# Designing a helical minibinder for a Nocardiopsis chorismate–pyruvate lyase family protein

The starting design is a 63-residue minibinder that lays two helices across a largely helical surface of its target, a chorismate–pyruvate lyase family protein from Nocardiopsis. All structures and binding outcomes here are computed predictions, and none comes from an experiment.

Target sequence: MMYTDSEHVSHPRRQLTRFGPVGQALLMTDGTLTLLLGHFAGERIIVDRLAQHVISGTAAPQGPLPPAKGPVLVRDVDLAGEHSARTYVRARSITRLEAIPTAMGEELLTSRTPLGVLLNKYGLGVFRRPLGIHEGSPLDEGEVSWTSRSSLLSVGRSPAISLVEAFPDNVLLDLDAAVRDTRGGDIQ

Starting binder sequence: PTIDEEIAGFKRALRVFRRSMAKAIRDNAGSSRAHVEQLKRNARKHDAFFQRFIADIERLRDA

On binder helix 1, F10 and A13 rest near target P21, while R12 and V16 meet target V179. Binder F17 lies against target L36, H39 and F40, and binder S20 hydrogen-bonds to that same histidine. On helix 2, binder H46 meets the target loop around T29, and binder F49, F50 and F53 cover the area around target A25 and M28.

Each step applies a mutation to the best design so far and is judged against that design.

## Step 1: A24E

Q: What happens when binder A24, on helix 1, becomes glutamate?

A: With A24E, predicted affinity is higher. Alanine only grazes target H39, whereas glutamate rests against the ring and forms a hydrogen bond with it. A carboxylate is a good acceptor for a histidine NH, which plausibly explains the gain. A24E is carried forward.

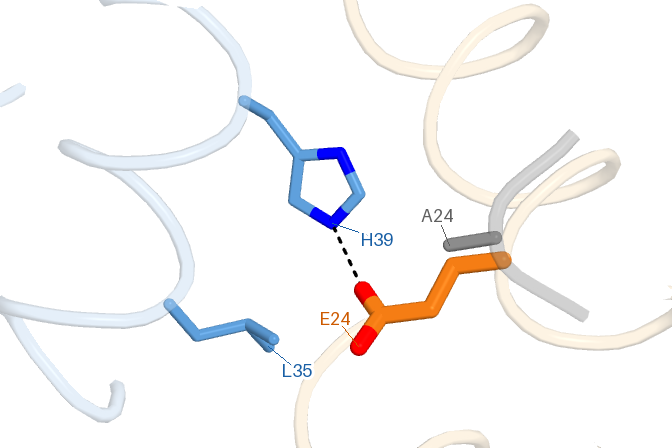
A24E beside target L35 and H39, with the old side chain in gray, the new one in orange and target residues in blue. The close-ups each come from a single predicted structure, whose polar contacts are dashed; some don't hold up in repeat predictions, and the text doesn't count them.

## Step 2: H46I

Q: How does isoleucine compare with histidine at binder position 46, on helix 2?

A: H46I ranks about the same and is not kept. Histidine hydrogen-bonds to target T29 and the backbone of T32. Isoleucine cannot, but it nestles against target T32, L35 and L36. Binder Q38, N42 and K45 also lose contacts, so the nonpolar packing may be offsetting the losses.

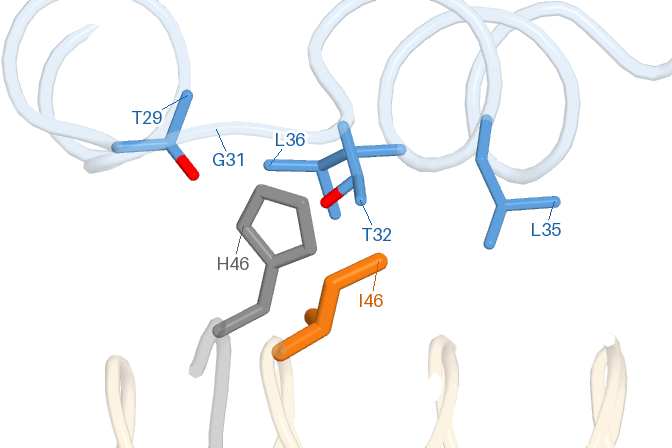
H46I among target T29, G31, T32, L35 and L36.

## Step 3: F50L

Q: What does leucine do in place of binder F50, on helix 2?

A: F50L is predicted to weaken binding. The phenylalanine ring spans target A25 and F40, while leucine makes only glancing contact with A25. The hydrogen bond from binder N42 to target T32 also disappears. Leucine seems too small to fill this hydrophobic space, and F50 stays.

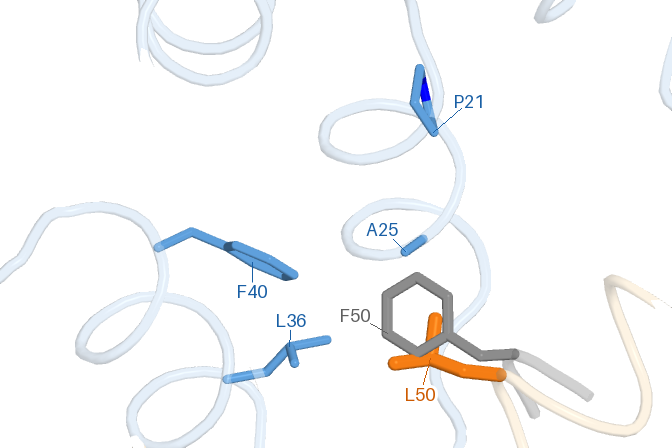
F50L with target P21, A25, L36 and F40.

## Step 4: R19F

Q: What follows from an aromatic ring at binder R19, on helix 1?

A: R19F leaves predicted affinity essentially unchanged. Arginine just brushes target D186, and phenylalanine lies against both D186 and I187. The added contact near the target's C-terminus brings no evident benefit, so arginine remains.

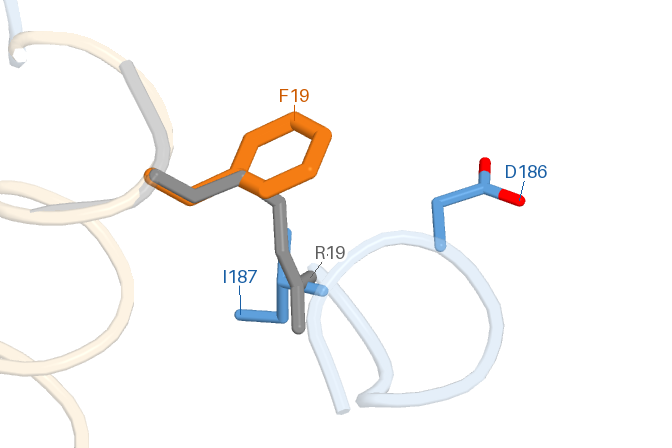
R19F next to target D186 and I187.

## Step 5: H46K

Q: How does the design respond to lysine at binder position 46?

A: H46K ranks far worse and is dropped. Histidine sits against target T29, G31 and L36, but the variant cannot be placed reliably, so its contacts are unknown. Since isoleucine is tolerated, lost histidine hydrogen bonds are an unlikely explanation. Placing a positive charge in a partly nonpolar site is a more plausible cost.

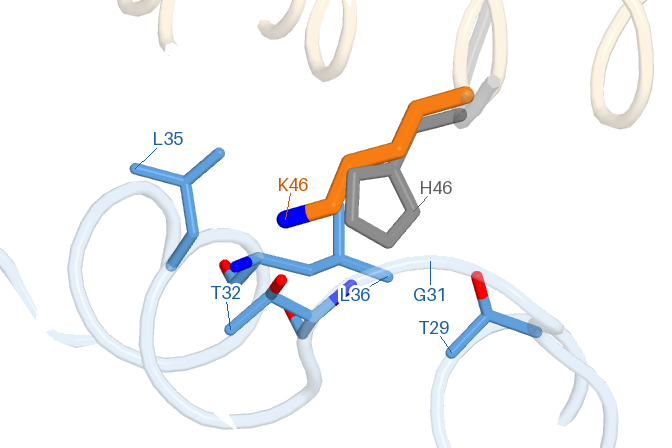
H46K laid onto the earlier design's pose, near target T29, T32, L35 and L36.

## Step 6: I57H

Q: What changes when binder I57, late in helix 2, becomes histidine?

A: The predicted effect of I57H is neutral. Isoleucine's faint contact with target R13 gives way to a hydrogen bond. Polar groups must give up bonds to water in order to pair, which may cancel the benefit. I57 is retained.

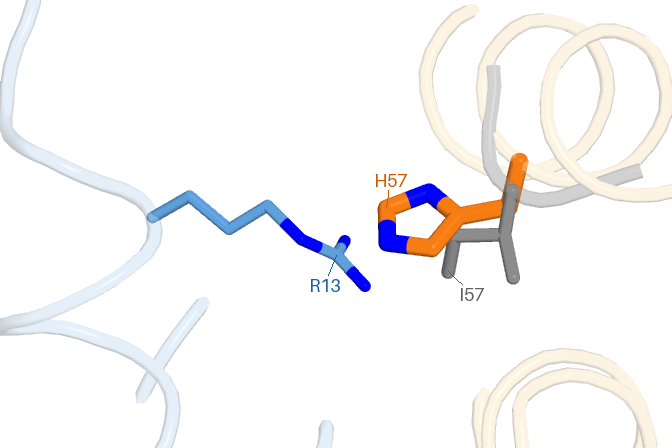
I57H alongside target R13.

## Step 7: R15Y

Q: How does tyrosine fare in place of binder R15, on helix 1?

A: R15Y ranks about level with the best design so far and is set aside. Arginine hardly reaches target Q188, while tyrosine settles against target G184 and I187. Elsewhere, binder Q38 loses touch with target N120. As at position 19, packing against the target's tail appears to count for little.

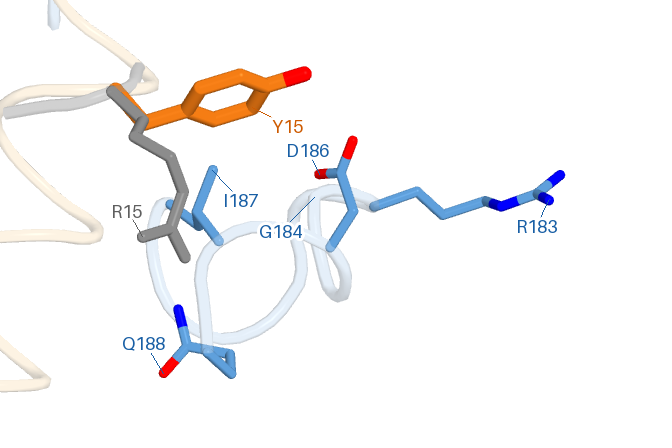
R15Y with target R183, G184, D186, I187 and Q188.

## Step 8: E24L

Q: What if binder E24 becomes a nonpolar leucine?

A: Predicted affinity is far lower with E24L. No dependable bound arrangement emerges, and leucine has no way to reproduce glutamate's hydrogen bond to target H39. Alanine also lacks that bond, so leucine's branched bulk may be a further burden. E24 stays.

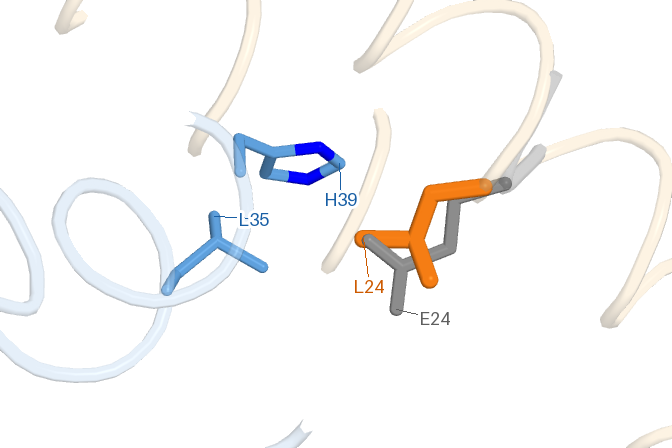
E24L superimposed on the earlier design's pose, beside target L35 and H39.

## Step 9: A63D

Q: What does aspartate do at binder A63, the C-terminal loop residue?

A: A63D makes no appreciable difference to predicted binding and is not adopted. Neither side chain holds a lasting contact with the target, so the added charge probably has little to act on.

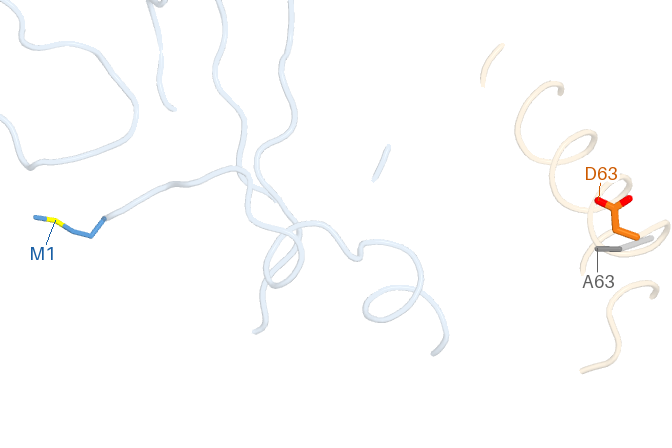
A63D shown with target M1.

## Step 10: E24K

Q: What comes of reversing the charge at binder position 24?

A: With E24K, the modelled interaction gets much weaker. Lysine still lies against target H39, but the hydrogen bond is gone, and binder F17 loses contact with target F40. A charged lysine cannot accept a hydrogen bond, which supports the idea that this site favors an acceptor. Glutamate is kept.

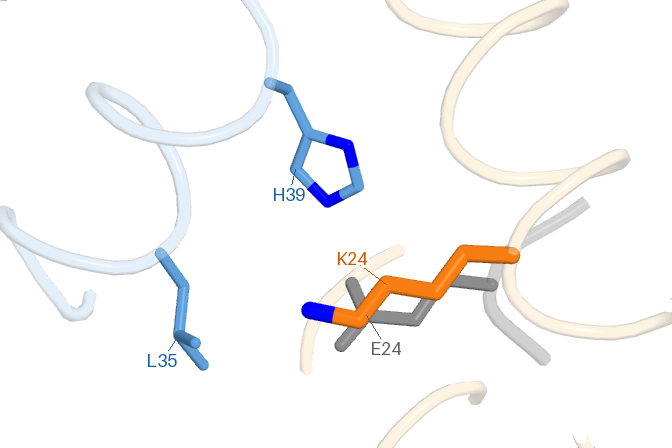
E24K near target L35 and H39.

## Step 11: K45N

Q: How does asparagine compare with binder K45, on helix 2?

A: K45N ranks much the same and is left behind. Lysine leans on target G31, whereas asparagine finds no consistent partner, and binder N42 loses its hydrogen bond to target T32. These loop contacts appear to contribute little.

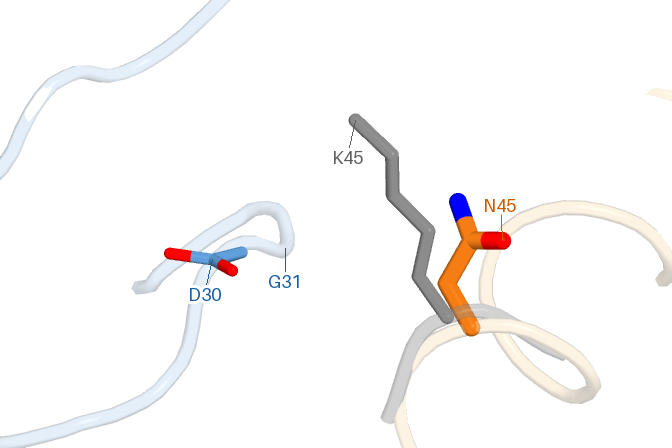
K45N by target D30 and G31.

## Step 12: R19Y

Q: What happens with tyrosine at binder position 19?

A: Predicted affinity holds about steady with R19Y. Tyrosine rests on target I187, replacing arginine's marginal contact with target D186. Arginine, phenylalanine and tyrosine all perform alike, suggesting a permissive position. The best design so far keeps R19.

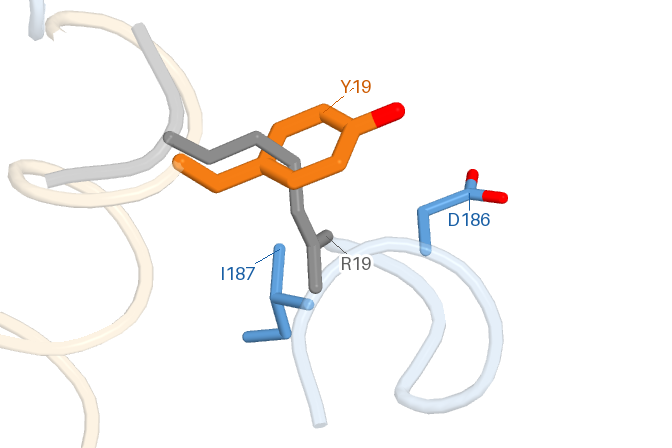
R19Y beside target D186 and I187.

## Step 13: E24H

Q: How does histidine serve at binder position 24?

A: E24H has a large negative predicted effect and is rejected. The new ring touches target H39 without forming glutamate's hydrogen bond. Histidine can accept such bonds in principle, so glutamate's reach, geometry or negative charge is probably what matters.

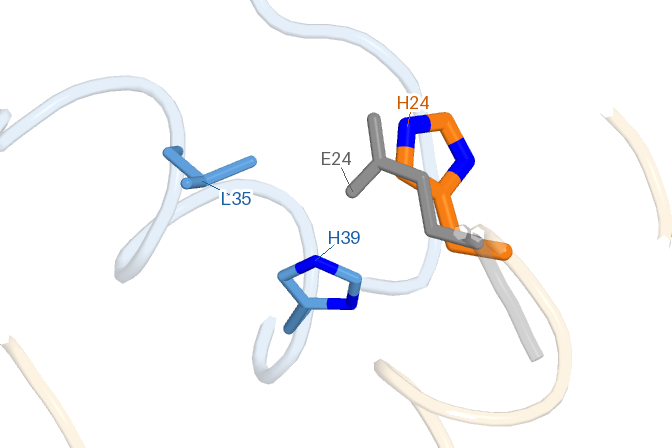
E24H with target L35 and H39.

## Step 14: R52N

Q: What results when binder R52, on helix 2, becomes asparagine?

A: R52N leaves the modelled interaction about as strong as before and is not carried forward. Although the position lies among the helix's interface phenylalanines, neither residue engages the target steadily, which fits the outcome.

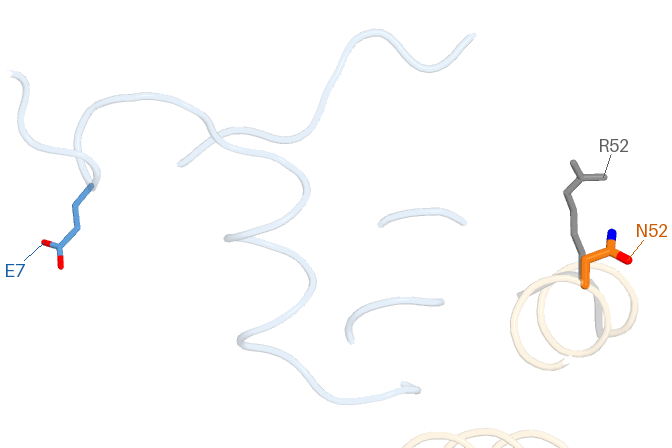
R52N shown with target E7.

## Step 15: F17L

Q: What does leucine do in place of binder F17, on helix 1?

A: F17L is predicted to strengthen binding greatly, and it joins A24E in the best design so far. Both side chains contact target L36, H39 and F40, while binder Q38, N42 and K45 lose contacts, so the contacts alone do not explain the gain. One possibility is that the smaller leucine fits this patch with less crowding.

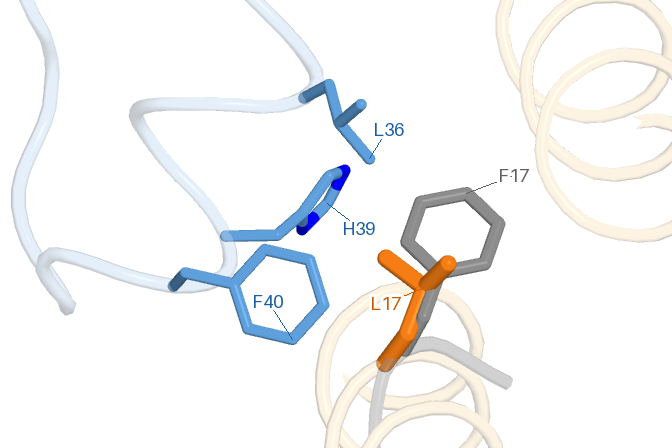
F17L against target L36, H39 and F40.

## Step 16: L17W

Q: How does tryptophan compare with leucine at binder position 17?

A: L17W ranks far worse, so leucine stays. Tryptophan keeps leucine's partners and adds target L35. Binder M21 and N42 also reach that residue, and binder K45 regains target G31. However, binder V16 parts from target V179, and binder I57 from target R13. The bulky ring may disturb how the helices sit, consistent with leucine outranking both aromatics.

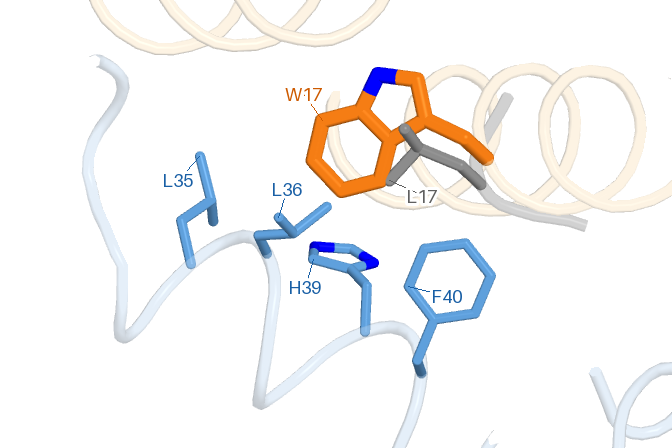
L17W among target L35, L36, H39 and F40.

## Step 17: S20E

Q: What happens when binder S20, on helix 1, becomes glutamate?

A: S20E makes predicted affinity much lower and is discarded. Serine sits snugly against target H39 and hydrogen-bonds to it, while glutamate scarcely meets it. The binder shifts, and its I57 loses contact with target R13. The side chain that suits position 24 is probably too long one helical turn earlier.

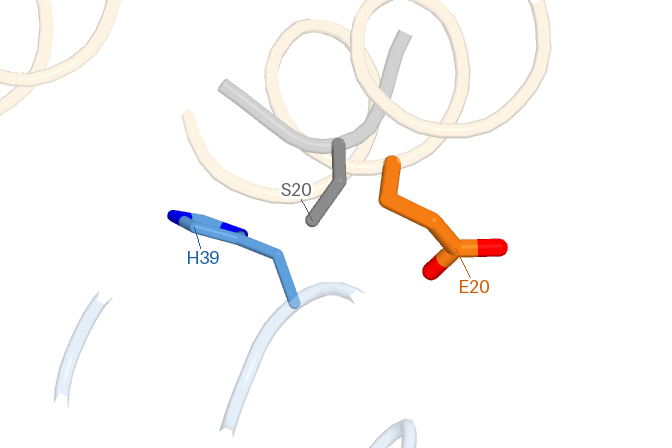
S20E next to target H39.

## Step 18: D56G

Q: What is the effect of glycine at binder D56, on helix 2?

A: D56G ranks about the same and is not kept. Aspartate only skims target H11, and glycine makes no stable contact. Target R13 also loses its salt bridge with binder E6 and its packing with binder I57, suggesting that neither is essential.

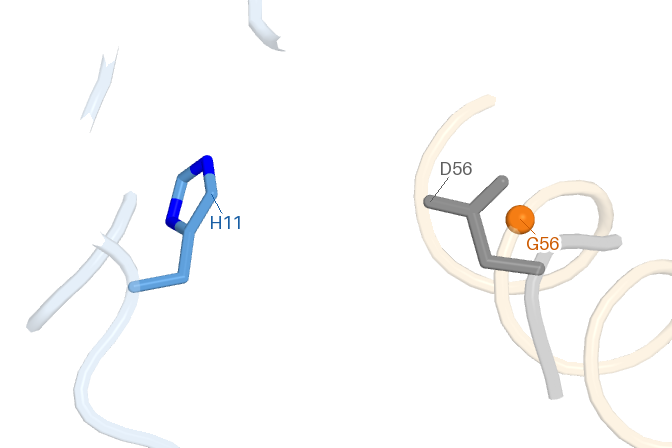
D56G near target H11.

## The resulting design: A24E+F17L

The best design overall is A24E+F17L, which ranks far better than the start and has a confidently predicted interface.

Final binder sequence: PTIDEEIAGFKRALRVLRRSMAKEIRDNAGSSRAHVEQLKRNARKHDAFFQRFIADIERLRDA

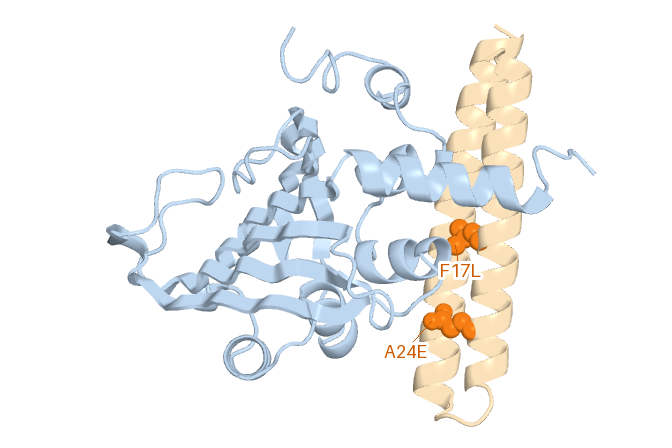
The whole final complex, with the target in pale blue, the binder in pale orange and the side chains of A24E+F17L as orange spheres.

## What this target wants from a binder

The predictions favor a close fit around target H39. At binder position 17, they prefer leucine to a larger aromatic ring against target L36, H39 and F40. They also favor hydrogen-bonding partners of suitable length for H39: a short serine at binder position 20 and a longer glutamate at 24.

Hydrophobic packing supplies much of the remaining modelled interface. Binder F50 spans target A25 and F40 and is favored over leucine. Binder F10, V16, F49 and F53 extend the packing, although no step tests them. Binder position 46 accepts either histidine or isoleucine.

In the binder, the predictions argue against lysine at 46, tryptophan at 17, glutamate at 20, and leucine, lysine or histidine at 24. They are largely indifferent to the mutations tried at 15, 19, 45, 52, 56, 57 and 63. Overall, they reward matching side-chain size and chemistry near target H39 and F40 more than adding contacts at the margins.